A lone aspartate carries the only negative charge in a largely helical patch of leucines and other hydrophobic residues, which also holds two arginines. This patch is the site for a nanobody against a DUF3572 domain-containing protein from Alphaproteobacteria. Every structure and outcome here is computed, and none is measured.

The target: MPKDNDRGRGAPLETARQLALDALLFLAGDTLRITKFLNVTGMEAATLRERARDDETLIAVLEYLLADETLLFVFAANGSHRPDEVAPALERLQREGDMSGGRR

The starting nanobody: EVQLQESGGGLVQAGGSLRLSCAASGRTFSIYTMGWFRQAPGKEREFVAEIKWSDGSTYYADSVKGRFTISRDNAKNTVYLQMNSLKPEDTAVYYCAAVQSELLGLTYWGQGTQVTVSS

The two are predicted to dock like this:
Amino acid sequence: MPKDNDRGRGAPLETARQLALDALLFLAGDTLRITKFLNVTGMEAATLRERARDDETLIAVLEYLLADETLLFVFAANGSHRPDEVAPALERLQREGDMSGGRR
Amino acid sequence: EVQLQESGGGLVQAGGSLRLSCAASGRTFSIYTMGWFRQAPGKEREFVAEIKWSDGSTYYADSVKGRFTISRDNAKNTVYLQMNSLKPEDTAVYYCAAVQSELLGLTYWGQGTQVTVSS
Repeated sequence: MPKDNDRGRGAPLETARQLALDALLFLAGDTLRITKFLNVTGMEAATLRERARDDETLIAVLEYLLADETLLFVFAANGSHRPDEVAPALERLQREGDMSGGRR
Repeated sequence: EVQLQESGGGLVQAGGSLRLSCAASGRTFSIYTMGWFRQAPGKEREFVAEIKWSDGSTYYADSVKGRFTISRDNAKNTVYLQMNSLKPEDTAVYYCAAVQSELLGLTYWGQGTQVTVSS
């Protein structure tokens, strides 16, 4: 029985999910930003809407943000986040996916 | 995550008035619209009113036009429903709803507040 997920340990995962969702909302608030994201990832807008909270989607958002340092700093400046929080959040989400069997 | 808390429900005589409030908390940025739905026992949930956050434009179900008014307080992230000329048919649980991001359509619901209109 994984007691760790009931206390303390769950907070870092949910914090990572919330940061990634904030990043997605940041992209979605600007038409050019969200259009480029959809084009680069090959994702349709309807799929993004349906799966916005899925960890796979959130991972894609953080990977996209980390690949563009200028955009990363704009995101951090506009929100309550530091740029150095994003890579650990991505790692935490990736680790959760590996533990869950990790396939589409 | 957005949390919604309704208040202001209760028992009122037909012809009377009530004012419902819904306060949004949590990650409330990019709220696109907020509004009210209602559900009477044994019936489907139905739309009542909504207000767009950006420009304050409002929309109403035909059954409440002229009697209900939705308004907002941006500073408090709160929407209000002024219900006048209440009828027994308005008896229902009233639910607040918020949609975060027009594109993403992330929808949140409150727990509901009971409105009972006696004849």

Numbering runs sequentially along each chain, not by an antibody scheme. Mutations are always in the binder, whose loops are called CDR1 to CDR3. Each design is built on and compared with the template, the best sequence so far.

Problem. In CDR3, Ser101 grazes the target's Leu25 and Ala28, Leu104 nestles among its Leu24, Leu25, Ala28 and Leu48, and Tyr108 hydrogen-bonds to its Arg53. What follows from Ser101 to Tyr, Leu104 to Met and Tyr108 to Glu?

Solution. Computed binding goes down sharply, and the template stays. The binder has no reliable placement, so new contacts cannot be read. Glutamate could in principle pair with arginine, but that possibility does not rescue this combination.

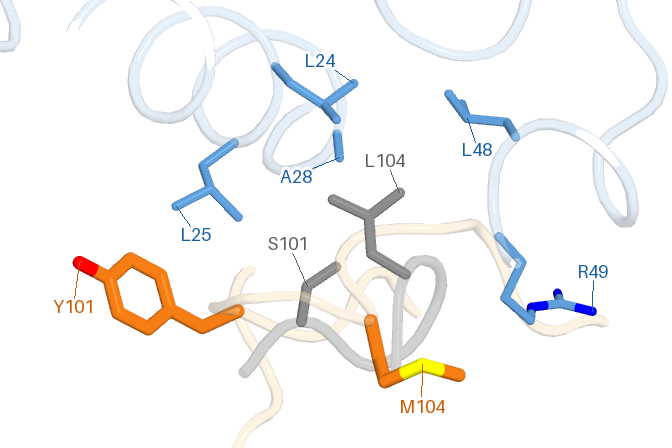
Leu104 to Met and Ser101 to Tyr near target Leu25, Ala28 and Leu48, with old side chains gray, new ones orange and target residues blue. Dashes in these pictures mark polar contacts in a single prediction; the discussion ignores those that don't recur across predictions.

Problem. Arg27 in CDR1 forms a salt bridge with the target's Asp22. Leu103 lies against target Ile34, with a backbone hydrogen bond to Arg49, and Leu104 sits in its leucine cluster. How do Arg27 to Ile, Leu103 to Phe and Leu104 to Ile fare?

Solution. The modelled interaction gets much weaker, so none is kept. No trustworthy pose emerges. Isoleucine cannot pair with the aspartate, and at 104 it branches closer to the backbone than leucine does; either might matter.

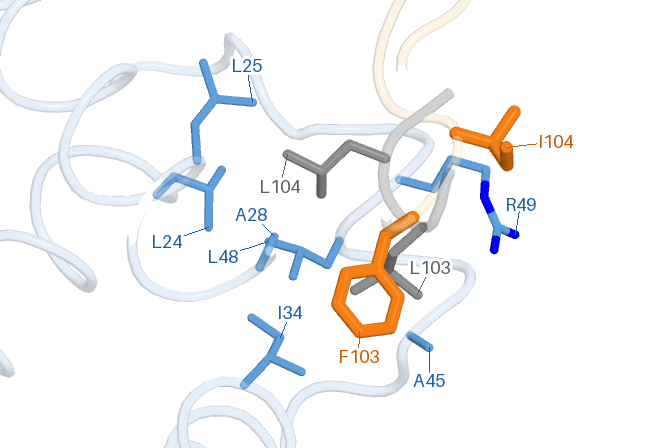
Leu104 to Ile and Leu103 to Phe, overlaid on the template's pose near target Ala28, Ile34 and Leu48.

Problem. Gly105 has no lasting contact, Leu106 brushes the target's Leu21, Leu25, Ala52 and Arg53, and Tyr108 bonds to that arginine. What about Gly105 to Ala, Leu106 to Ile and Tyr108 to Ser?

Solution. A large fall in computed binding leaves the template in place. The pose is uncertain, but serine's hydroxyl probably cannot reach as far as tyrosine's.

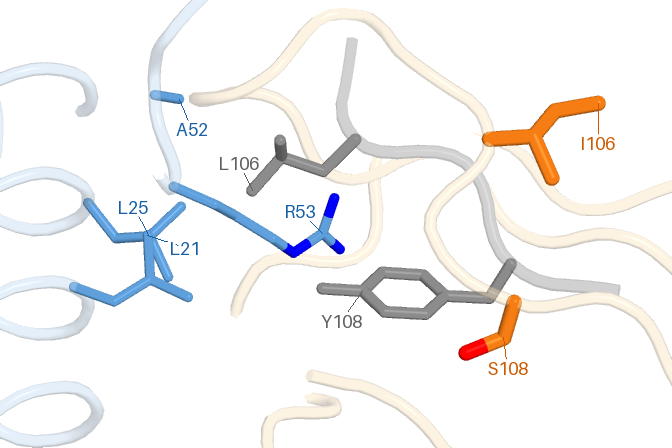
Leu106 to Ile and Tyr108 to Ser, overlaid on the template's pose near target Leu21 and Arg53.

Problem. Neither Ser30 in CDR1 nor Trp53 in CDR2 touches the target consistently, while Leu103 meets its Ile34 and Arg49. What do Ser30 to Tyr, Trp53 to Leu and Leu103 to Ile bring?

Solution. Computed binding goes up, and this design becomes the template. Tyr30 rests on the target's Leu25 and Phe26. Ile103 trades target Ile34 for Ala28 and keeps the backbone bond, while Leu53 makes no regular contact. A ring covering more hydrophobic surface is a plausible reason, though no mutation is tested alone.

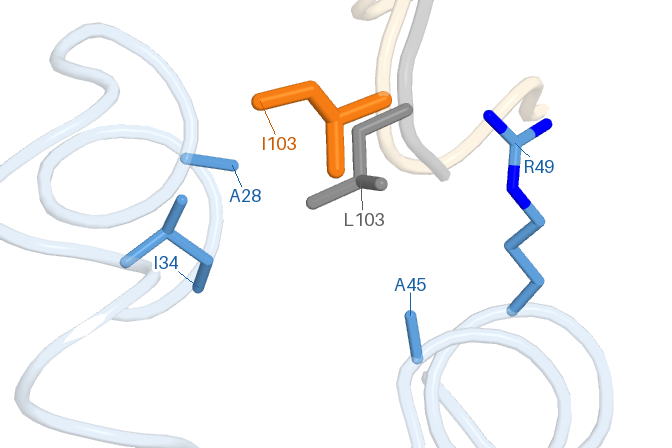
Leu103 to Ile among target Ala28, Ile34, Ala45 and Arg49.

Problem. Arg27 now engages both Gln18 and Asp22 of the target, Phe29 leans on its Asp22 and Leu25, and Ile103 meets its Ala28 and Arg49. Where do Arg27 to Gly, Phe29 to Tyr and Ile103 to Val lead?

Solution. They lead to a far weaker modelled interaction and are dropped. No dependable pose results. Glycine removes the salt bridge and valine offers less surface, so lost contact is a reasonable guess.

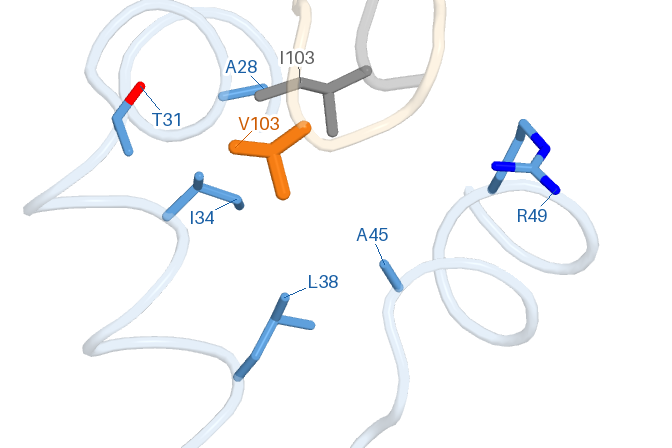
Ile103 to Val near target Ala28, Ile34 and Arg49.

Problem. Glu102 makes a backbone hydrogen bond to the target's Arg49, Leu104 contacts its leucines, and Tyr108 reaches its Arg53. What happens with Glu102 to Lys, Leu104 to Ile and Tyr108 to Ala?

Solution. Computed binding drops steeply; the template holds. The placement is unclear. Lysine brings a positive charge near an arginine and alanine has no hydroxyl, both possible costs.

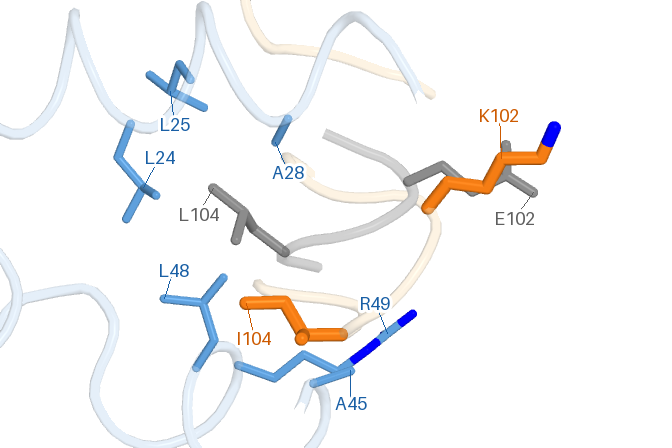
Leu104 to Ile and Glu102 to Lys, overlaid on the template's pose near target Leu48 and Arg49.

Problem. Arg27 holds the target's Gln18 and Asp22, Ser101 skims its Leu25 and Ala28, and Leu104 lies against that same pair and neighboring leucines. Do Arg27 to Asn, Ser101 to Pro and Leu104 to Phe help or hurt?

Solution. The modelled interaction weakens greatly, and all are discarded. Without a settled pose we can only suppose that proline constrains the loop or that the ring crowds the leucines.

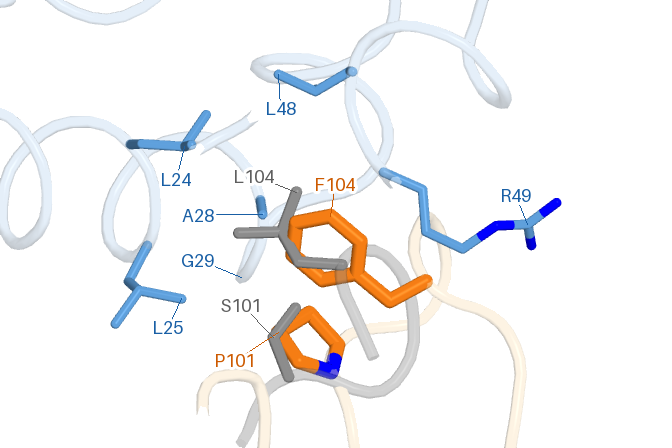
Leu104 to Phe and Ser101 to Pro near target Leu24, Leu25 and Ala28.

Problem. Arg27 pairs with target Asp22, Leu104 occupies the leucine cluster, and Leu106 lightly touches the site around target Leu21. How do Arg27 to Val, Leu104 to Phe and Leu106 to Met compare?

Solution. Down goes computed binding, by a wide margin, and the template remains. The binder's position is unresolved. Phe104 recurs with different partners, which casts suspicion on it, although both designs also lose Arg27.

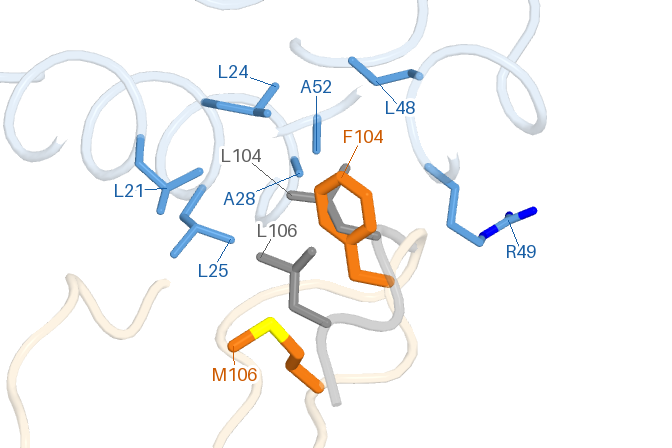
Leu104 to Phe and Leu106 to Met near target Leu21, Leu25 and Leu48.

Problem. Again take Arg27 at the target's Gln18 and Asp22, Ser101 at the edge of its Leu25 and Ala28, and Leu104 among its leucines. What comes of Arg27 to Tyr, Ser101 to Trp and Leu104 to Val?

Solution. The modelled interaction is much weaker, and nothing carries forward. No credible pose shows why. Valine may underfill the space that leucine occupies, or tryptophan may need more room than serine leaves.

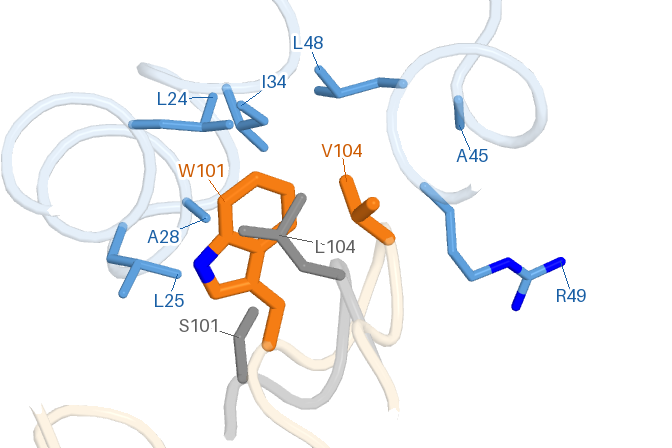
Leu104 to Val and Ser101 to Trp near target Leu25, Ala28 and Leu48.

Problem. Arg27 bonds to the target's Gln18 and Asp22, and Ile103 touches its Ala28, with the backbone bond to Arg49. What is the effect of Arg27 to His and Ile103 to Phe?

Solution. The modelled interaction gets stronger, giving a new template. His27 lies against target Gln18 and Asp22 and hydrogen-bonds to the aspartate, so the salt bridge is dispensable here. Phe103 spreads across target Ala28, Ile34, Ala45 and Arg49, keeping the backbone bond. Broader packing probably helps, though the credit is shared. The earlier loss with Phe103 thus probably reflects the residues that accompanied it.

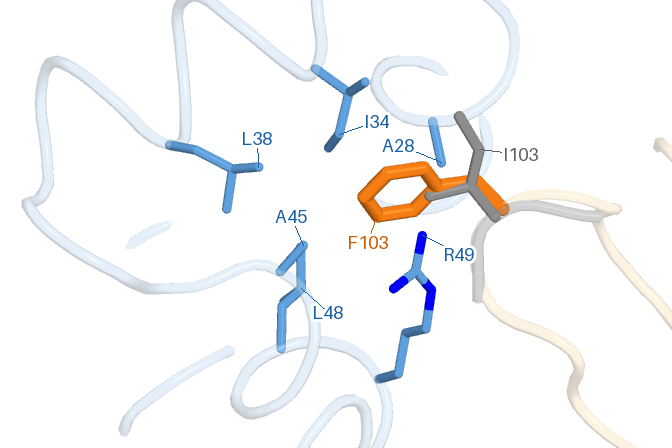
Ile103 to Phe among target Ala28, Ile34, Ala45 and Arg49.

Problem. Tyr30 covers the target's Leu25 and Phe26, and Leu104 now contacts its Leu24, Ala28 and Leu48. What do we expect from Tyr30 to Trp and Leu104 to Pro?

Solution. Computed binding falls a long way, so the template is unchanged. The pose is in doubt. Proline shortens the side chain and restricts the backbone, while tryptophan may be too bulky.

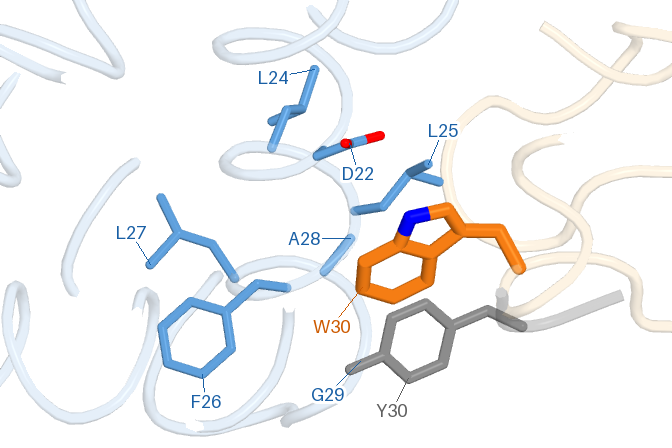
Tyr30 to Trp, overlaid on the template's pose near target Leu25 and Phe26.

Problem. Phe103 spans the target's Ala28, Ile34, Ala45 and Arg49, Leu104 meets its Leu24, Ala28 and Leu48, and Tyr108 bonds to its Arg53. How about Phe103 to Trp, Leu104 to Met and Tyr108 to Phe?

Solution. This design is set aside, its modelled interaction far weaker and its pose unreliable. Each mutation looks conservative, yet together they enlarge a ring, reshape a packed side chain and remove a hydroxyl.

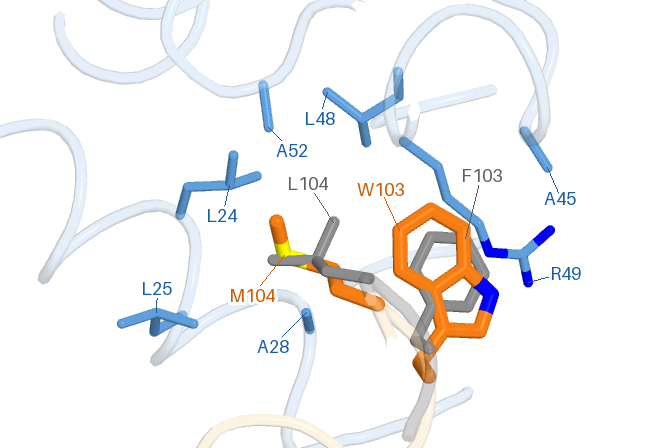
Phe103 to Trp and Leu104 to Met near target Ala28, Ala45 and Leu48.

Problem. Phe29 now only grazes target Asp22, Ser101 brushes the target's Leu25 and Ala28, and Tyr108 still reaches its Arg53. What follows from Phe29 to Leu, Ser101 to Pro and Tyr108 to Phe?

Solution. Computed binding goes down heavily, and we keep the template. No clear placement appears. Phenylalanine cannot make the hydroxyl's hydrogen bond, but the other mutations could also distort their loops.

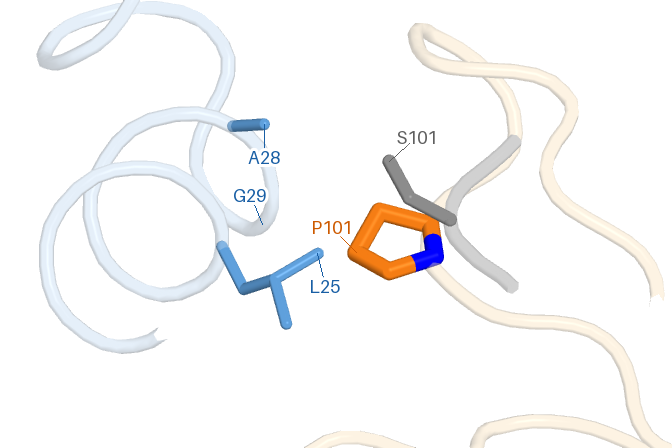
Ser101 to Pro near target Leu25, Ala28 and Gly29.

Problem. Tyr30 rests on the target's Leu25 and Phe26, and Leu106 skims its Leu21, Leu25, Ala52 and Arg53. Where do Tyr30 to Ala and Leu106 to Lys take us?

Solution. The modelled interaction becomes considerably weaker, and both are rejected. The pose is undetermined. Alanine presumably gives up the ring's packing, and lysine may sit poorly among leucines beside an arginine.

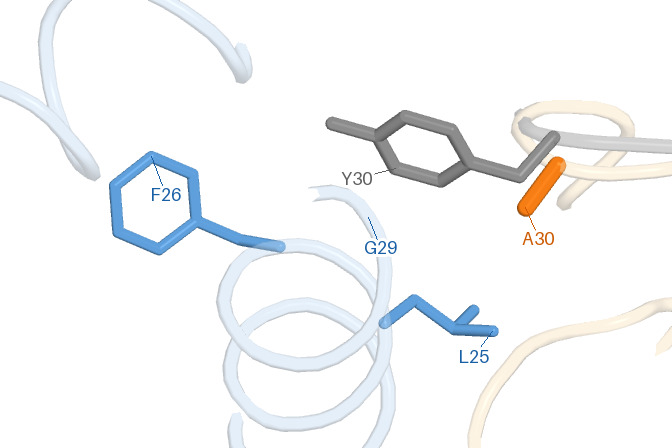
Tyr30 to Ala, overlaid on the template's pose near target Leu25 and Phe26.

Problem. Thr33 in CDR1, and Gly105 and Thr107 in CDR3, have no persistent contact with the target. What do Thr33 to Ala, Gly105 to Arg and Thr107 to Glu do?

Solution. Computed binding rises, and all three enter the template. Ala33 and Arg105 make no lasting contact, Glu107 just brushes target Arg53, and Phe103 stops packing against target Arg49. These contacts do not explain the gain; charge attraction or a change in loop shape is only conjecture.

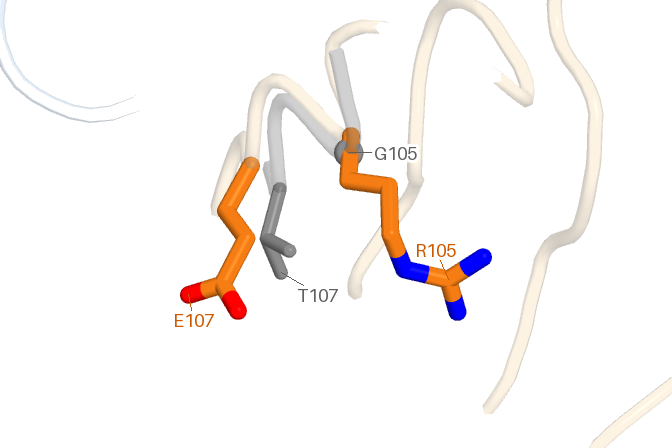
Thr107 to Glu and Gly105 to Arg, with no target residue close enough to be drawn.

Problem. Tyr30 lies on the target's Leu25 and Phe26, Leu104 on its Leu24, Leu25, Ala28 and Leu48, and Leu106 now sits firmly against its Leu21. How do Tyr30 to Phe, Leu104 to His and Leu106 to Met fare?

Solution. A steep drop in computed binding leaves the template standing. There is no convincing pose, but polar histidine seems a poor match for a leucine cluster.

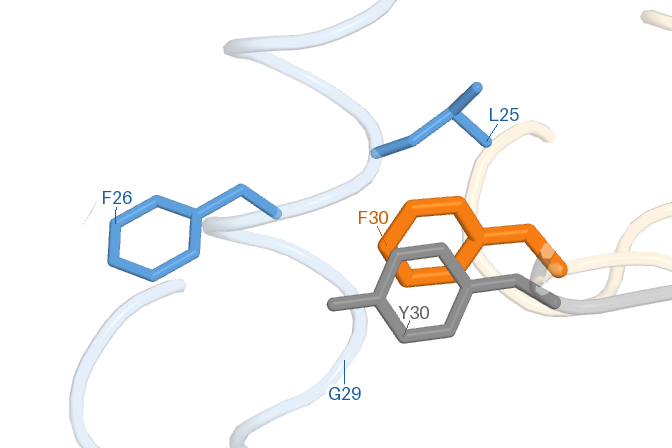
Tyr30 to Phe, overlaid on the template's pose near target Leu25 and Phe26.

The best design overall is that template, whose modelled interaction is far stronger than the start's and whose predicted interface is well defined. It carries His27, Tyr30, Ala33, Leu53, Phe103, Arg105 and Glu107.

Its sequence: EVQLQESGGGLVQAGGSLRLSCAASGHTFYIYAMGWFRQAPGKEREFVAEIKLSDGSTYYADSVKGRFTISRDNAKNTVYLQMNSLKPEDTAVYYCAAVQSEFLRLEYWGQGTQVTVSS

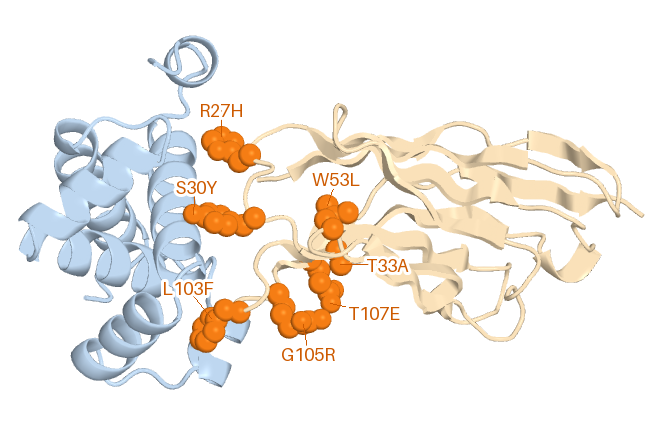
The final complex, with the target pale blue, the binder pale orange and side chains that differ from the start as orange spheres.

What does this target want? The predictions favor a hydrophobic center: Leu104 among the target's Leu24, Leu25, Ala28 and Leu48, and Phe103 across its Ala28, Ile34 and Ala45, with a backbone bond to Arg49. Beside them, Tyr30 covers target Leu25 and Phe26, Gln100 meets target Leu25, and Leu106 meets target Leu21.

Around the rim they favor polar partners. His27 hydrogen-bonds to target Asp22 and Tyr108 to target Arg53, while framework Glu1 forms a salt bridge with that arginine and a backbone bond to target Gln18.

The predictions argue against replacing Leu104 or Tyr108, even with close relatives, and against disturbing Tyr30 or Leu106 or putting proline or a large ring at 101. Every design that does so loses heavily in computed binding, but each carries several mutations, so these cautions rest on patterns and not on isolated effects.